# Side-chain changes in a minibinder against a Corynebacterium thioesterase domain-containing protein

The target is a thioesterase domain-containing protein from Corynebacterium.

Target sequence: MHTYSHRVRYHEVDGQGYLFNARYLEIADVAFTELARALGLEITPTDENDFDPSVVTAALEYRSPARFDDVLDVDVTVTHVGRSSFSVVLTVTTGERHVNTIKLTYVNVDAPNARSRPLSPTAAAALRDILDT

Starting binder sequence: GPGTVVIPASSGGLSPLTLTAMLVDDLIATLPDLEEELERLARKIADGGVSEEDREEYEREYRDYADSYINTVELLPEAKENYERAAAAAAQ

The two are predicted to dock like this:
Amino acid sequence: MHTYSHRVRYHEVDGQGYLFNARYLEIADVAFTELARALGLEITPTDENDFDPSVVTAALEYRSPARFDDVLDVDVTVTHVGRSSFSVVLTVTTGERHVNTIKLTYVNVDAPNARSRPLSPTAAAALRDILDT
Amino acid sequence: GPGTVVIPASSGGLSPLTLTAMLVDDLIATLPDLEEELERLARKIADGGVSEEDREEYEREYRDYADSYINTVELLPEAKENYERAAAAAAQ
């Protein structure tokens, strides 16, 4: 399990002071990027990088609102690892209150050739090591 | 809030149809790989010549692969539905 924290900023809220629903996807993307960094998987493009995950689906379950200045803790778990695909569940809380549950399913792609790309053995092993946490 | 929202993605210039097809194919291909690993680990766990420490490690791996198998089986109907939805949209 990997934890990322985000403080809700003034520009991220609506006129009622609630975090805009779409911002949760931005927060989820940053949390995933931090997980990948912690696992030693390069996200930035290089000629040698064979890890290029593309989101296939995102499912969000909104449990309660987040407000300006709330600190959102994001716990990330891996729930599926395939040949070229994997899924994560992000649990967003503030204090003990459950704010959101986000499921992202990715395919590792060779985008120029419109093909999936197998996860390297290193990437697959890293994702499996946190599969049951 | 509005409850559950499922968003089909389009990324790197790849269409929802292409991405959902890739996912369905990958999930189908993954099942026999996981079955093979589960069978291999079961044989190692049953082997009388294996130390207790090694058996415990094989049992942990077995549980991890079993969880992967279950999760893959649970994802597949949803992935197929998303593919079919994308295919129907592309036909219009």

Nothing here comes from an assay: all structures and effects on binding are a model's predictions.

## M22F/D64Q/D67A

The predicted verdict on M22->F/D64->Q/D67->A is improved binding. In the binder's first helix, F22 keeps methionine's contacts with target V107, A114, R115 and S116 and also reaches V109. In the second helix, D64 and D67 both lie near the target's negatively charged D132, and their neutral replacements probably relieve repulsion. Q64 settles against target L131 and T133, while A67 makes only slight contact. The individual contributions are not separated, and the candidate becomes the template, the design on which further changes are made.

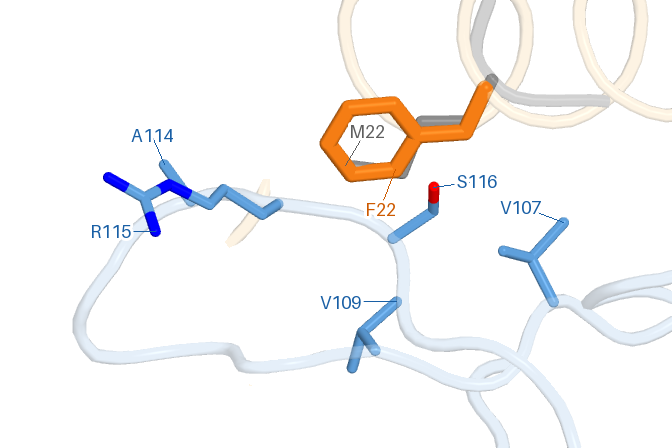
M22->F with target V107, V109 and A114 to S116, showing the old side chain in gray, the new in orange and the target in blue. Throughout, dashed lines are the polar contacts of just the one model drawn; only those that persist from model to model count as bonds in the text.

## D26S

Once D26->S is made, the binder is expected to hold the target far more loosely than the template does, and no reliable complex emerges. D26, in the first helix, hydrogen-bonds to the backbone of target R83, S84 and S85 and to the S85 side chain. Serine is shorter and uncharged, and probably cannot sustain this network. The template keeps D26.

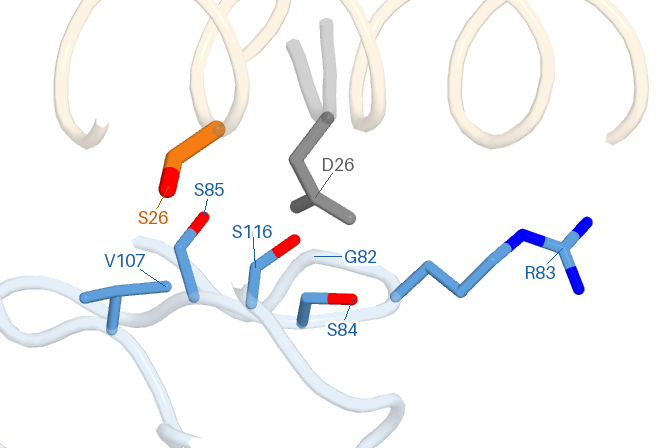
D26->S with target G82 to S85, V107 and S116.

## L19N/D33Y/A67P

When L19->N/D33->Y/A67->P is modeled, the complex is greatly destabilized and the binder's placement becomes uncertain. Asparagine puts a polar group where L19 meets target V56, tyrosine gives up the salt bridge from D33 to target R83, and proline may distort the second helix. Any of these could be responsible, and none is retained.

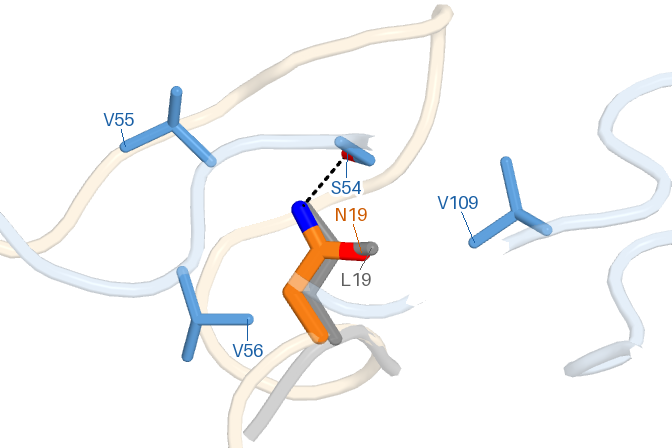
L19->N with target S54 to V56 and V109.

## P8L

For P8->L, the computed verdict is better binding. P8, in the binder's strand, only grazes target V56; leucine grazes T57 as well, and binder N82 gains contact with T57. These small differences explain little, although leucine may suit an extended strand better than proline. L8 enters the template.

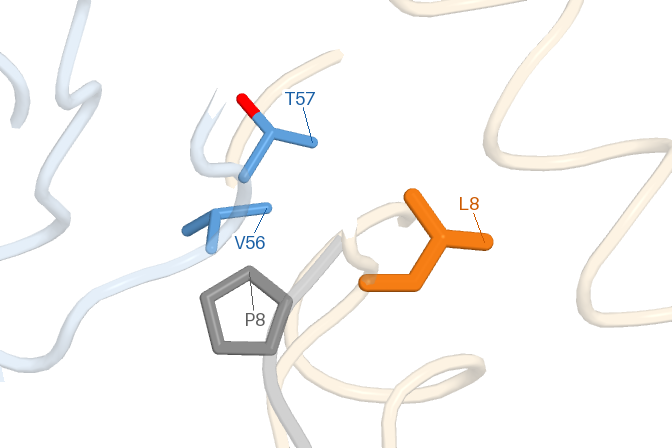
P8->L with target V56 and T57, the old binder overlaid on the new pose.

## G12D/A29P/Q64E

With G12->D/A29->P/Q64->E, the predicted grip is far weaker, and the model finds no dependable arrangement. Aspartate replaces a flexible loop glycine near target A111, and proline interrupts the first helix where A29 meets target R83. Q64 hydrogen-bonds to the backbone of target R128, whereas glutamate returns negative charge to the vicinity of target D132. The cause is unresolved, and the template stands.

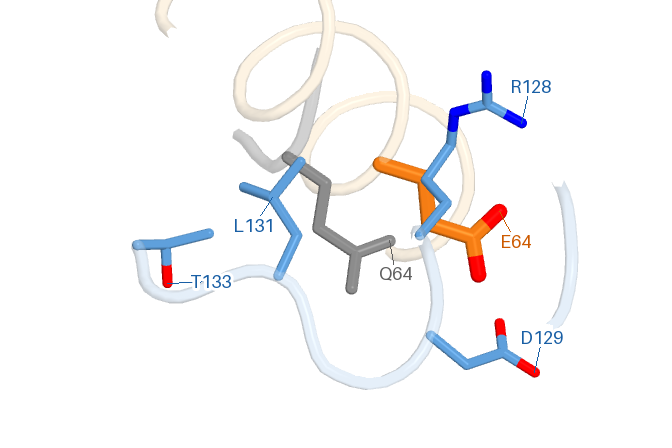
Q64->E with target R128, D129, L131 and T133, the candidate overlaid on the template's pose.

## L14V

Modeling L14->V destabilizes the complex. From the loop after the binder's strand, L14 rests against target V109, A111 and A114, but valine makes no consistent target contact. It appears too short to reach this nonpolar patch, so leucine stays.

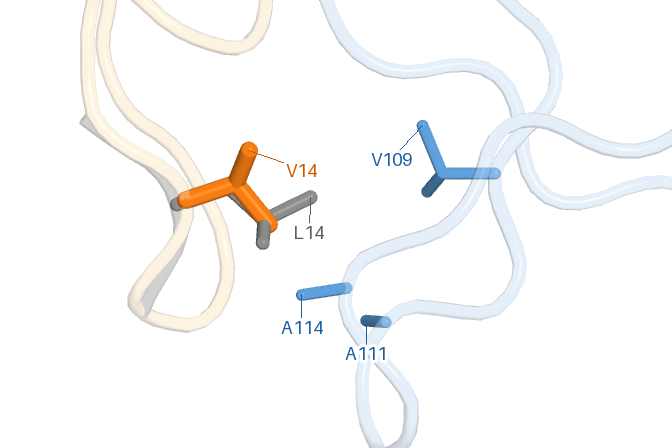
L14->V with target V109, A111 and A114.

## V6I/L19E

The predicted verdict on V6->I/L19->E is worse binding. In the strand, isoleucine brushes target A58 and A59 just as valine does. E19 exchanges leucine's nonpolar contact with target V56 for a hydrogen bond to target S54, and binder D26 loses its bond to target S84. Position 19 is the likelier cause, though it is not tested alone. Both changes are dropped.

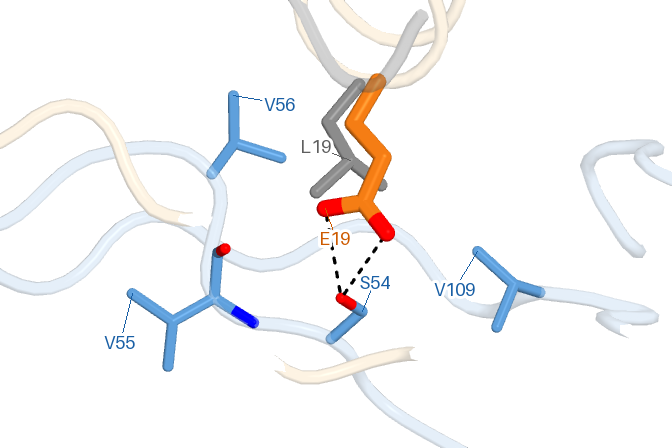
L19->E with target S54 to V56 and V109.

## F22L/L27K

After F22->L/L27->K, the binder is expected to grip much more weakly, with no trustworthy placement. Leucine may cover less of the surface around target V107 and V109 than the ring does, while lysine introduces a charge where L27 lies against target H80. Either could disturb the seating of the first helix, and the template is unchanged.

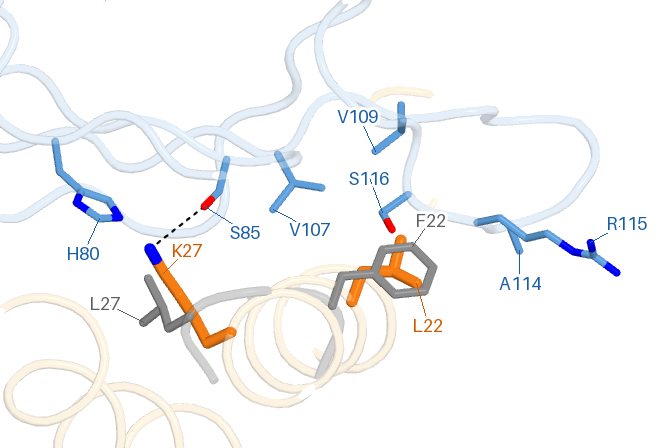
F22->L/L27->K with target H80, S85, V107, V109 and A114 to S116.

## T20D/F22V/D33N

The modeled complex with T20->D/F22->V/D33->N is strongly destabilized. All these changes lie in the first helix. D20 weakens threonine's contact with target V56, V22 retains only target V107 and S116, and neutral N33 loses the salt bridge to target R83. Binder D26 and T30 also lose hydrogen bonds to the loop containing R83, suggesting a broadly loosened helix. The candidate is set aside.

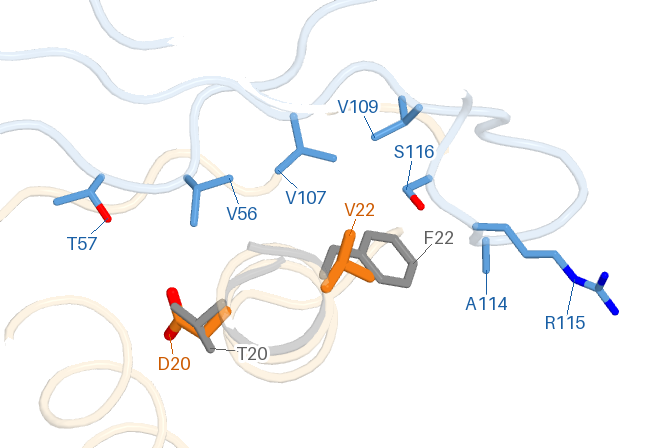
F22->V and T20->D with target V56, T57, V107, V109 and A114 to S116.

## F22M

Predicted binding holds steady with F22->M. Methionine gives up target V109 but keeps the ring's other partners, while binder D26 loses its bond to the backbone of target R83. A long, flexible nonpolar side chain thus seems sufficient, which suggests that the first candidate's gain owes more to removing D64 and D67. F22 remains in the template.

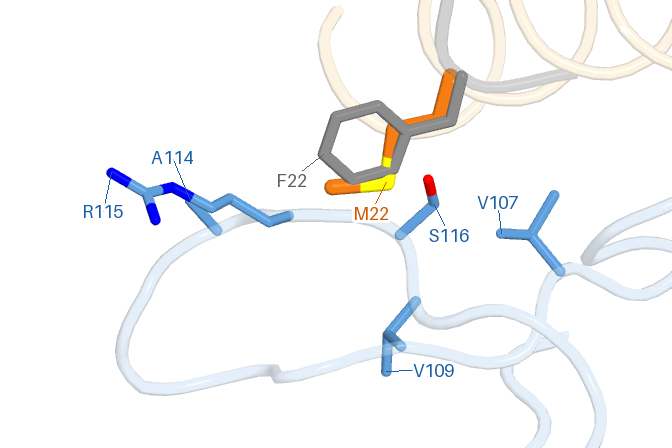
F22->M with target V107, V109 and A114 to S116.

## L14D/Y65K

Once L14->D/Y65->K is made, the computed hold is far looser. D14, short and charged, only skims the nonpolar target residues V109 and A114. In the second helix, Y65 lies against target R128 and hydrogen-bonds to it; lysine makes no lasting contact, perhaps because the positive charges repel. Both sites lose contacts, so neither alone can be blamed, and neither change is kept.

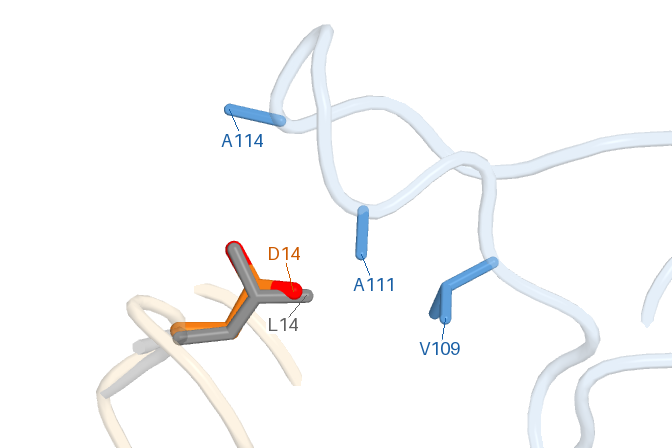
L14->D with target V109, A111 and A114.

## T4V

When T4->V is modeled, the stability of the complex is essentially unaffected. Threonine lightly touches target L60 and E61, and valine sits more closely against E61. Both are beta-branched and suit a strand, so the hydroxyl appears dispensable. The template keeps T4.

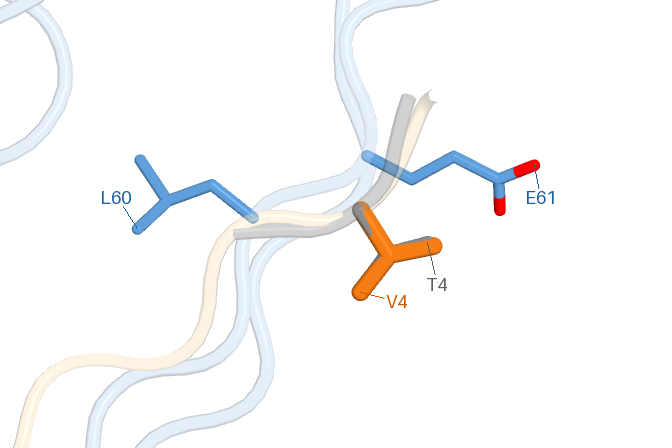
T4->V with target L60 and E61.

## D26Y

The computed verdict on D26->Y is much worse binding, with no credible docked structure. The bulky, neutral ring probably cannot fit where the compact carboxylate accepts hydrogen bonds from target R83 to S85. As with serine, a hydroxyl seems a poor substitute, and D26 is retained.

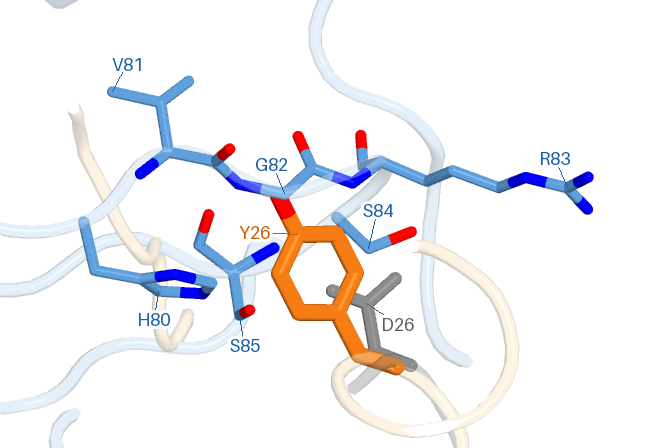
D26->Y with target H80 to S85, the candidate overlaid on the template's pose.

## L14M/S68V

With L14->M/S68->V, the binder is expected to grip about as tightly as the template. M14 preserves leucine's contacts with target V109, A111 and A114, consistent with a need for nonpolar reach. In the second helix, V68 rests against target L131, which serine only brushes. Binder L8 gains firmer contact with target T57, while binder F22 loses target V109. Neither change is carried forward.

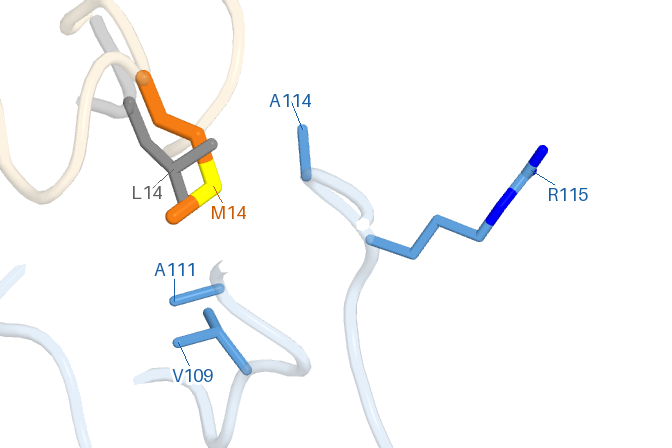
L14->M with target V109, A111, A114 and R115.

## D26E

Modeling D26->E destabilizes the complex, though less severely than serine or tyrosine does. Glutamate keeps the charge and the backbone bonds to target R83 to S85, but loses the bond to the S84 side chain. Binder L23, L27 and T30 lose contact with target V56, H80 and G82, respectively, suggesting that the extra length displaces the helix. Aspartate stays.

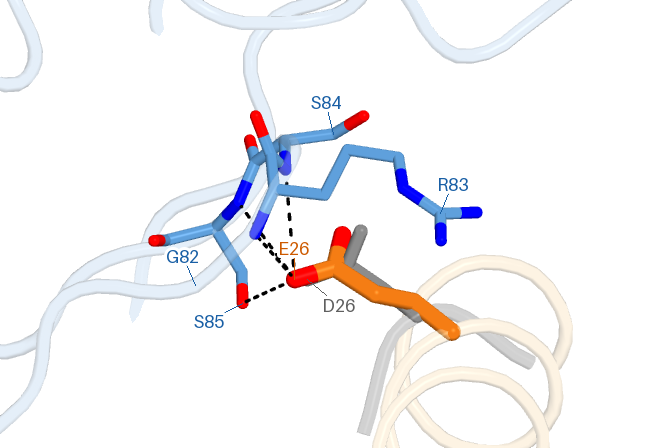
D26->E with target G82 to S85.

## L14F/L75M

The predicted verdict on L14->F/L75->M is improved binding. F14 meets the same target residues as leucine, V109, A111 and A114, and its ring may cover them more fully. M75, in the second helix, likewise keeps leucine's contact with target H80. Binder S11 trades a hydrogen bond to target S54 for one to the V55 backbone, while binder D26 loses its bond to the R83 backbone. The contacts do not show which change helps, and both enter the template.

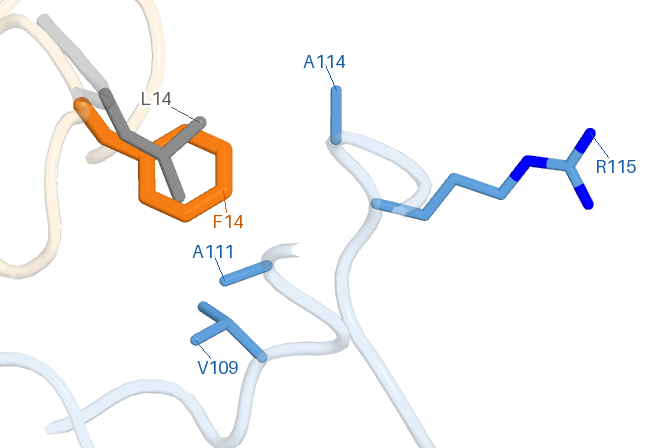
L14->F with target V109, A111, A114 and R115.

## Final design

The best design carries P8->L/L14->F/M22->F/D64->Q/D67->A/L75->M. It has a confidently modeled interface and is predicted to bind far better than the starting design.

Final binder sequence: GPGTVVILASSGGFSPLTLTAFLVDDLIATLPDLEEELERLARKIADGGVSEEDREEYEREYRQYAASYINTVEMLPEAKENYERAAAAAAQ

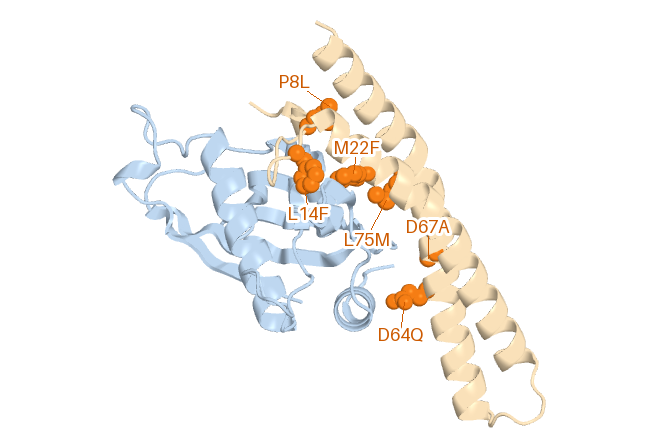
The whole final complex, with the target in pale blue, the binder in pale orange and side chains that differ from the start as orange spheres.

## What the predictions favor

The predictions favor a binder strand whose residues 3, 5, 7 and 9 pair through the backbone with target Y62, L60, A58 and V56. Within it, position 4 accepts threonine or valine, and leucine is preferred to proline at 8.

Binder position 26 is the most clearly selective: aspartate supplies the charge and length that suit target R83 to S85, while serine, tyrosine and glutamate all lower predicted binding. Positions 14 and 22 favor large nonpolar side chains against target V107, V109, A111 and A114. Phenylalanine or methionine serves at 22; phenylalanine, leucine or methionine serves at 14, where valine appears too short.

Evidence from combined changes also supports keeping binder L19 against target V56, L27 and M75 against H80, D33 beside R83 and Y65 beside R128. Neutral residues are favored at binder positions 64 and 67, near target D132. The same evidence, without isolating each cause, argues against prolines within the helices and against charged or polar groups at the nonpolar contacts.